A tyrosine on a strand of the target sat in the middle of this site, with a binder leucine against it on either hand. The target was a DUF2513 domain-containing protein from Bacillus, and the binder was a nanobody.

The target sequence was: MKRDMEFIRELLLKIEEKESRFDYVATDSKTEYHLDLMIEASLIKAEKTHYMDNTINFDIVGMTWAGHDFLDAARNDKVWGKAEETAESKGMDLRSLPIEIVKDLLVESAKALIGF

The starting nanobody was: DVQLVESGGGLVQPGGSLRLSCAASGDISGIYRMGWYRQAPGKQRELVATIDTEGRKNYADSVKGRFTISRDNAKNTVYLQMNSLRPEDTAVYYCNALKRVFEGLVLGYWGQGTLVTVSS

A model of the two together, with the target as the first chain:
Amino acid sequence: MKRDMEFIRELLLKIEEKESRFDYVATDSKTEYHLDLMIEASLIKAEKTHYMDNTINFDIVGMTWAGHDFLDAARNDKVWGKAEETAESKGMDLRSLPIEIVKDLLVESAKALIGF
Amino acid sequence: DVQLVESGGGLVQPGGSLRLSCAASGDISGIYRMGWYRQAPGKQRELVATIDTEGRKNYADSVKGRFTISRDNAKNTVYLQMNSLRPEDTAVYYCNALKRVFEGLVLGYWGQGTLVTVSS
């Protein structure tokens, strides 16, 4: 299954909206896969439980410092959209780039939109 | 937010019956499944029964034929009728509700639990 950085962005936004430790259930393999990657990459702190009914529970303590850093760079829709356009103009898909490259492109896109 | 309030737990003899209730309140739009889990001391929390918005039910093998889940939509309440209770049914029973938040991701709400003790 292919990593999707836009999907990770959306998951982080939803986790942030809750503002506290909470139980989440992944209902498909794409969501489970990305939550597993987010734990491995230390973007969130969570405990995973696989119940006997195949329910996959993530007790998400919250976002880490690194998770917040990524999301703060990525949250603005206009900045994200500009970064996507720039990546596409170079024949690349922003959603599949390494996270540090995505962050750099978001910073450059924000500067371009503000007029720096 | 969603609040879940359980009731109906207690002490009962083997072979007896209890009816648990779980009332949901608050921002309950988007709840698509409710159910019951249980946790005995020193054991992992396990599924007991679920019911979805279409009335489809699912039961753990250990309770099939003895437990029945039902829902009263007007009261936003689910019930667990527990018959032929055995000492191994002793546990804290938790109400659970799943609320859709995002494609592939749902919020799991839990009640505080109600104790069921099956003992002579």

Nothing here was measured: structures and outcomes alike were computed. Numbering ran sequentially along each chain, without an antibody scheme.

That tyrosine was the target's Tyr24. The binder's CDR3 loop ran alongside it, pairing backbone to backbone with target Asp23, Val25 and Thr27. Each variant was compared with the parent sequence, meaning the best design up to that point.

We began in CDR3, with arginine in place of Gly104 and methionine in place of Leu105. The change was predicted to hurt binding badly. The glycine's backbone had hydrogen-bonded to target Thr27 and Thr31, while the leucine lay against target Tyr24 and Thr31. The variant had no reliable pose, so crowding by the longer side chains was only a guess.

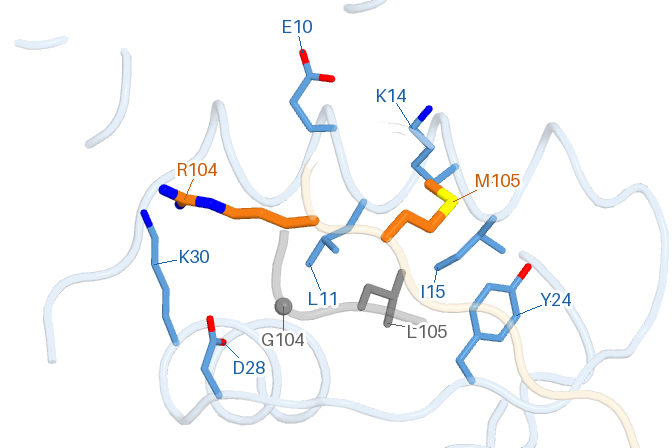
Arg104 and Met105 overlaid on the parent's pose, with old side chains gray, new ones orange, and target residues including Lys14, Tyr24 and Asp28 blue. The close-ups each come from a single predicted structure, whose polar contacts are dashed; the text follows the consensus of the predictions, so the two can differ.

Next came glutamine in place of Phe102 and lysine in place of Glu103. Beside the parent sequence, this variant was predicted to bind far worse. Phe102 had rested on a target helix, among Phe7, Glu10, Leu11 and Lys14, whereas Glu103 only grazed the target. No convincing complex emerged, perhaps because polar glutamine suited that partly greasy patch poorly.

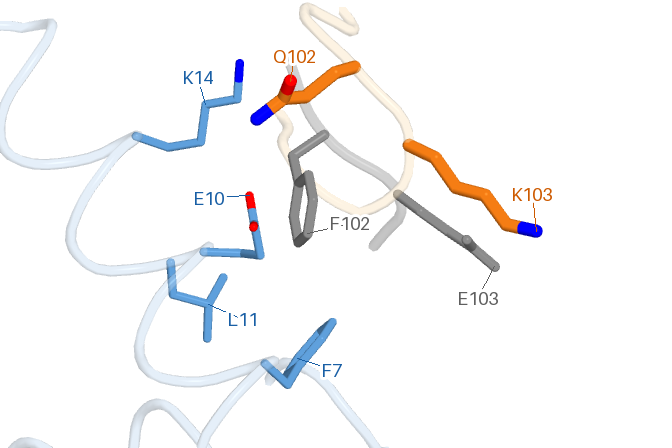
Gln102 and Lys103 overlaid on the parent's pose, near target Phe7, Glu10, Leu11 and Lys14.

With valine in place of Glu103 and methionine in place of Leu107, predicted affinity was compromised. Position 103 still only brushed the target, and methionine kept leucine's contacts with target Lys18, Phe22 and Tyr24. The contacts did not explain the loss.

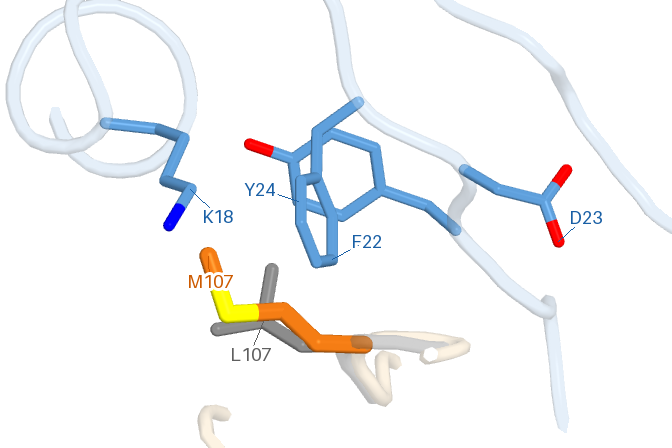
Methionine in place of Leu107, beside target Lys18, Phe22, Asp23 and Tyr24.

Valine in place of Glu103, now with serine in place of Leu105, was predicted to hurt binding severely. The binder could not be placed with confidence. Small, polar serine probably could not cover target Tyr24 and Thr31 as leucine had, though the valine may have contributed.

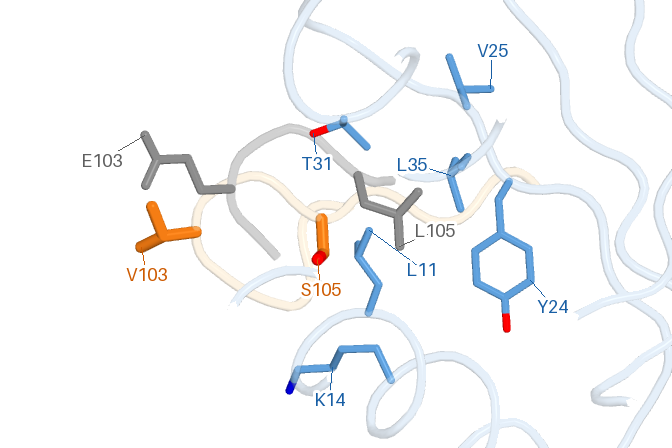
Val103 and Ser105 overlaid on the parent's pose, near target Leu11, Tyr24, Thr31 and Leu35.

A variant with proline in place of Gly104 and aspartate in place of Leu107 was expected to bind far worse than the parent sequence. Its pose was uncertain, and either edit was suspect. Proline removed a backbone NH beside target Thr27, and aspartate put a charge where leucine had met aromatic rings.

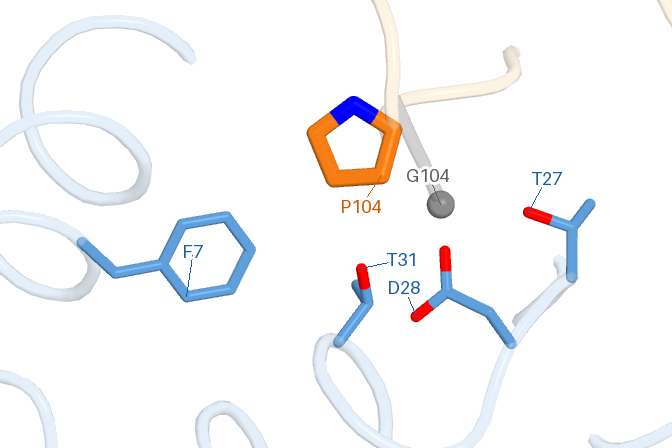
Proline in place of Gly104, with target Phe7, Thr27, Asp28 and Thr31.

For aspartate in place of Val106, computed affinity was improved. The backbone hydrogen bond to target Val25 and the contact with target Thr27 both survived, while packing against Val25 disappeared. That packing was apparently dispensable, although its loss did not explain the gain. Asp106 joined the parent sequence.

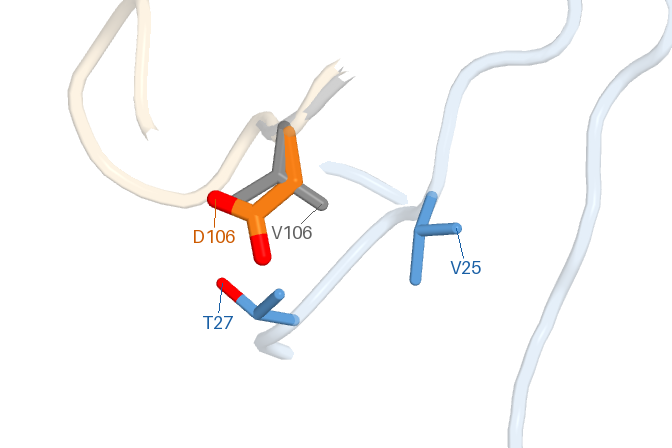
Aspartate in place of Val106, beside target Val25 and Thr27.

Methionine in place of the new Asp106 was predicted to be about neutral for binding. It made the same contacts, and the binder's Glu103 settled against target Phe7. This suggested that negative charge was unnecessary at 106; shedding valine's branch near the backbone may have mattered more. The parent sequence kept aspartate.

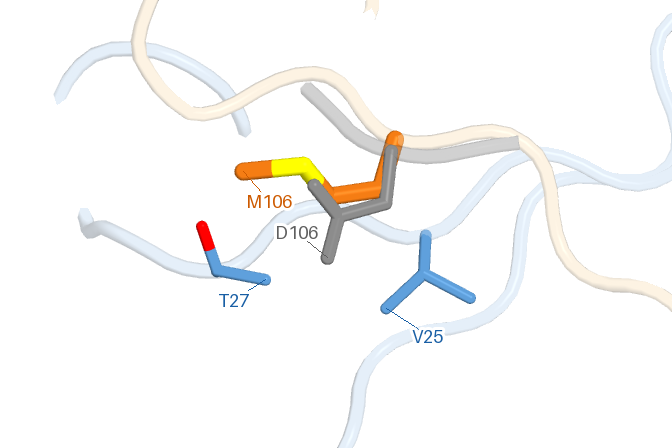
Methionine in place of Asp106, beside target Val25 and Thr27.

Then came lysine in place of Gly104 and aspartate in place of Tyr109. Against the parent sequence, modelled binding was far worse, with no dependable pose. Lysine may have disturbed the backbone bonds to target Thr27 and Thr31, while aspartate removed the ring that had leaned on target Phe22.

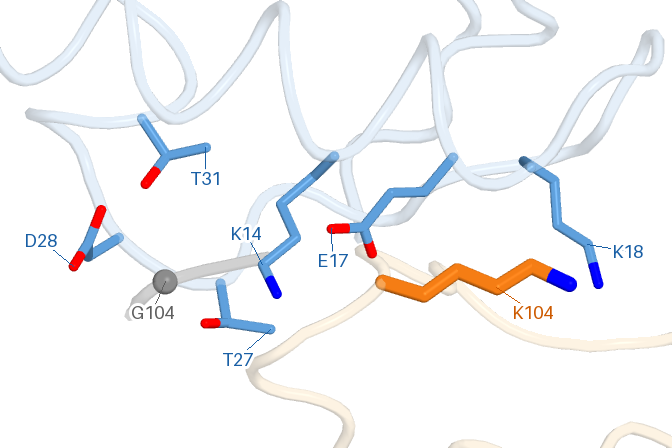
Lys104 overlaid on the parent's pose, with target residues including Thr27, Asp28 and Thr31.

With asparagine in place of Arg100 and phenylalanine in place of Leu107, predicted affinity was heavily compromised. Arg100 had made no lasting target contact, but could have supported the shape of CDR3. Alternatively, phenylalanine was too bulky among target Lys18, Phe22 and Tyr24. There was no trustworthy structure to consult.

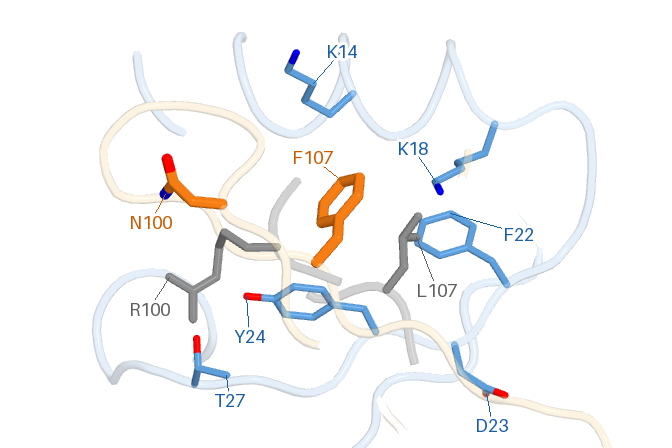
Asn100 and Phe107, with target residues including Lys18, Phe22 and Tyr24.

Histidine in place of Gly104 and glutamine in place of Leu107 were together predicted to hurt binding greatly. The complex was left undefined. Plausibly, the ring was too large where glycine had approached target Thr27, or the amide too polar for leucine's aromatic neighbours.

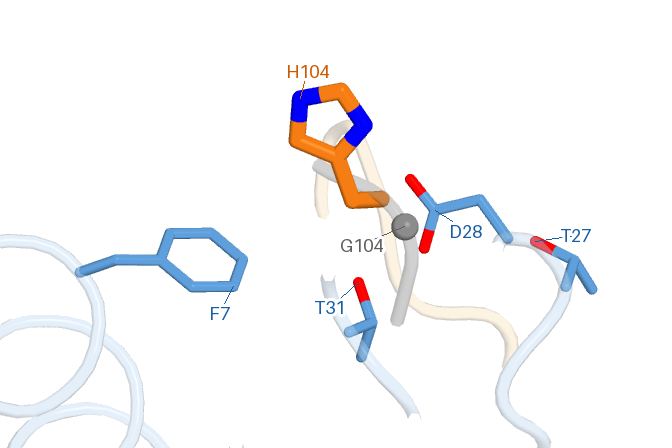
Histidine in place of Gly104, with target Phe7, Thr27, Asp28 and Thr31.

The variant with proline in place of Phe102 and phenylalanine in place of Tyr109 was predicted to bind far worse than the parent sequence. It found no clear pose. Position 109 still offered a ring to target Phe22, so suspicion fell more on proline, which restricted the backbone and had little reach toward the target helix.

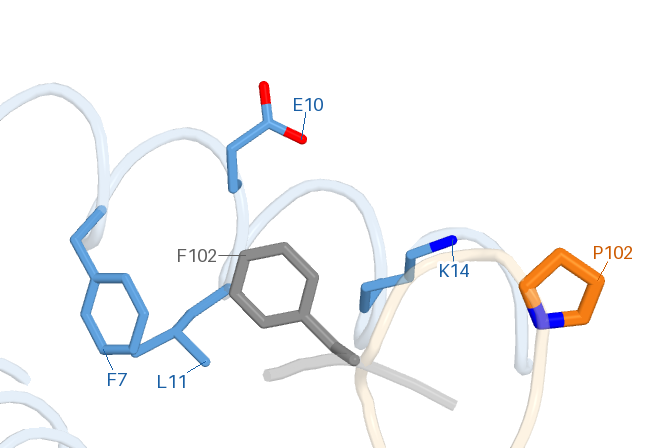
Pro102 overlaid on the parent's pose, near target Phe7, Glu10, Leu11 and Lys14.

For histidine in place of Tyr32, in CDR1, and valine in place of Asp106, computed affinity was reduced. Position 32 lost a faint touch on target Thr27, and valine again pressed on target Val25. That agreed with valine's earlier showing, though histidine could have shared the blame.

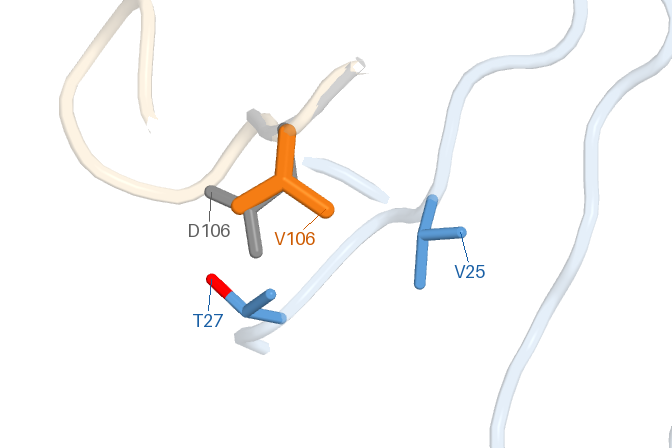
Valine in place of Asp106, beside target Val25 and Thr27.

Isoleucine in place of Leu105, with valine in place of Tyr109, was predicted to hurt binding. Isoleucine still met target Tyr24 and Thr31, but valine no longer reached target Phe22. The binder's Leu107 also lost target Lys18 and Phe22, and its Asp1 lost a salt bridge to that lysine. The tyrosine ring may have braced this whole corner.

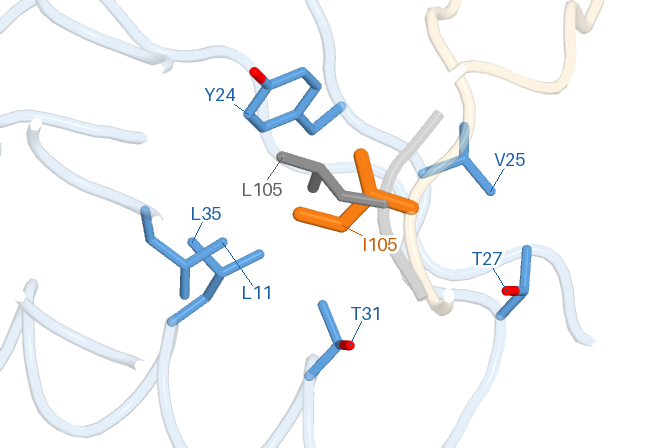
Isoleucine in place of Leu105, among target Leu11, Tyr24, Thr31 and Leu35.

With proline in place of Leu107 as the only edit, modelled binding was far worse than for the parent sequence. No credible pose remained. Proline probably both distorted the paired strand and gave up leucine's reach to target Lys18, Phe22 and Tyr24.

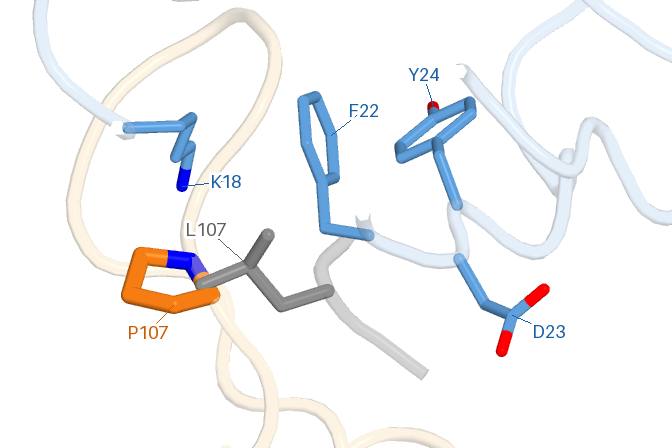
Proline in place of Leu107, with target Lys18, Phe22, Asp23 and Tyr24.

For valine in place of Leu105, also alone, predicted affinity fell steeply, and the binder's placement became unreliable. Being hydrophobic was evidently not enough. The shorter side chain likely could not fill the space against target Tyr24 and Thr31.

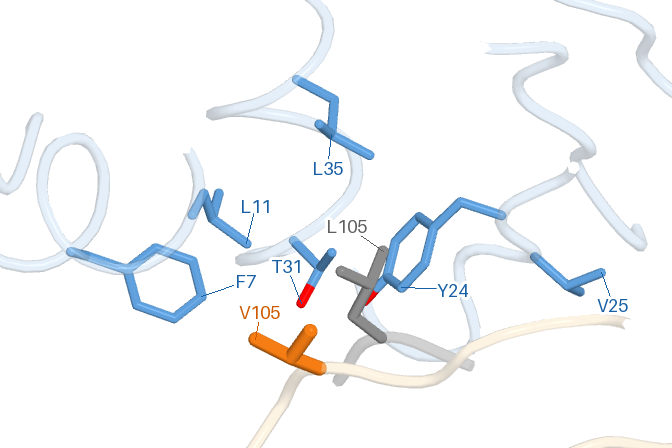
Valine in place of Leu105, among target Phe7, Leu11, Tyr24, Thr31 and Leu35.

Threonine in place of Arg56, in CDR2, and methionine in place of Phe102 were predicted to help binding. Position 56 had no steady target contact before or after. Methionine kept the contacts with target Phe7, Glu10, Leu11 and Lys14, and its flexible chain perhaps fitted that helix better. Neither edit was tested alone, and both were carried forward.

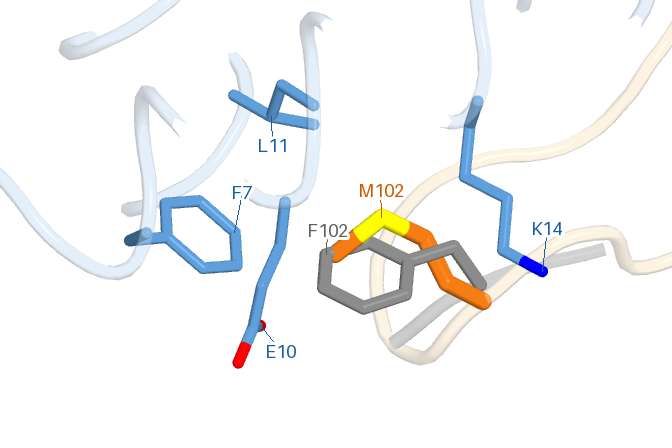
Methionine in place of Phe102, beside target Phe7, Glu10, Leu11 and Lys14.

A variant with threonine in place of Ile28, in CDR1, and alanine in place of Gly108 was expected to bind better than that parent sequence. Neither residue at 28 engaged the target. Alanine kept the backbone hydrogen bond to target Asp23 and added packing against it, a plausible but unproven source of the gain. Both edits were kept.

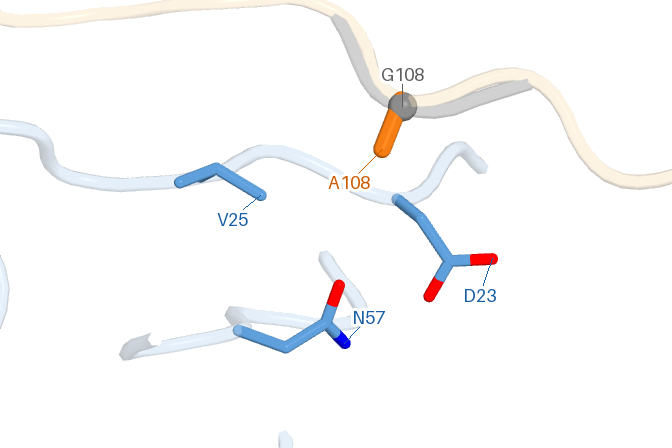
Alanine in place of Gly108, near target Asp23, Val25 and Asn57.

With glycine in place of Tyr32, computed affinity was essentially unaltered. Neither residue held a steady target contact. In the binder's framework, Trp110 traded packing on target Asp23 for a hydrogen bond, while Gln44 and Glu46 lost their packing against target Met52. The parent sequence retained tyrosine.

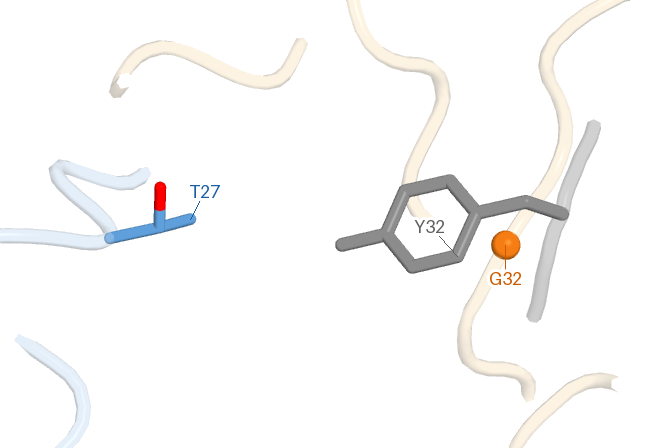
Glycine in place of Tyr32, with target Thr27.

Isoleucine in place of Met102 and arginine in place of Tyr109 were predicted to hurt binding. Isoleucine touched only Glu10 of the target helix, suggesting a poorer fit. Arginine still lay against target Phe22, but the salt bridge from binder Asp1 to target Lys18 was lost. New contacts from the binder's Tyr37, Leu98 and Val101 apparently did not compensate, and neither edit was kept.

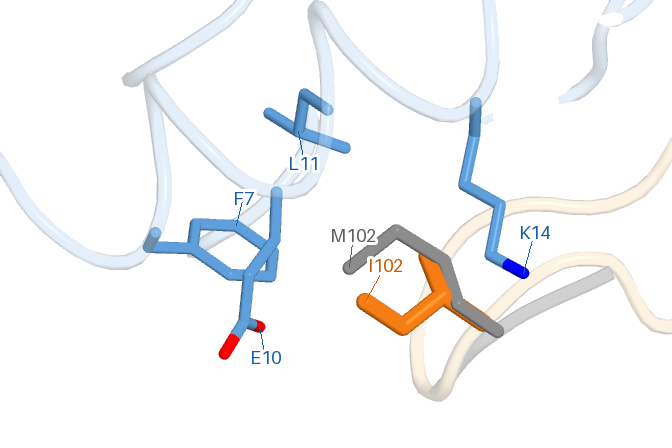
Isoleucine in place of Met102, beside target Phe7, Glu10, Leu11 and Lys14.

The best design overall thus carried Thr28, Thr56, Met102, Asp106 and Ala108. It had a confidently modelled interface and was predicted to bind far better than the starting nanobody.

Its sequence was: DVQLVESGGGLVQPGGSLRLSCAASGDTSGIYRMGWYRQAPGKQRELVATIDTEGTKNYADSVKGRFTISRDNAKNTVYLQMNSLRPEDTAVYYCNALKRVMEGLDLAYWGQGTLVTVSS

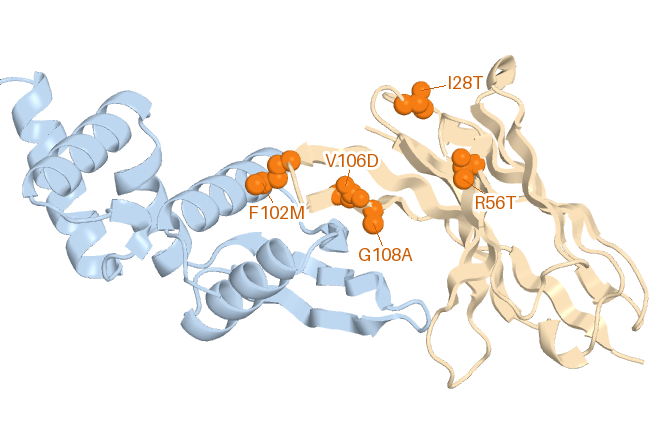
The final complex, with the target pale blue, the binder pale orange, and side chains that differed from the start as orange spheres.

So what did this target want? The predictions favored a CDR3 whose backbone at 104, 106 and 108 paired with target Thr27, Val25 and Asp23, with leucines at 105 and 107 against target Tyr24. They favored glycine at 104, although it was never edited alone, and aspartate or methionine over valine at 106. On the evidence of paired edits, they also favored a long hydrophobic side chain at 102, such as methionine, alanine at 108, and tyrosine at 109 beside target Phe22. The framework added contacts around target Tyr51 and the salt bridge to target Lys18.

The things to avoid, by these predictions, were valine at 105 and proline at 107 and, less certainly, any replacement of Gly104, polar residues at 102, 105 or 107, proline or isoleucine at 102, and a bulky ring at 107.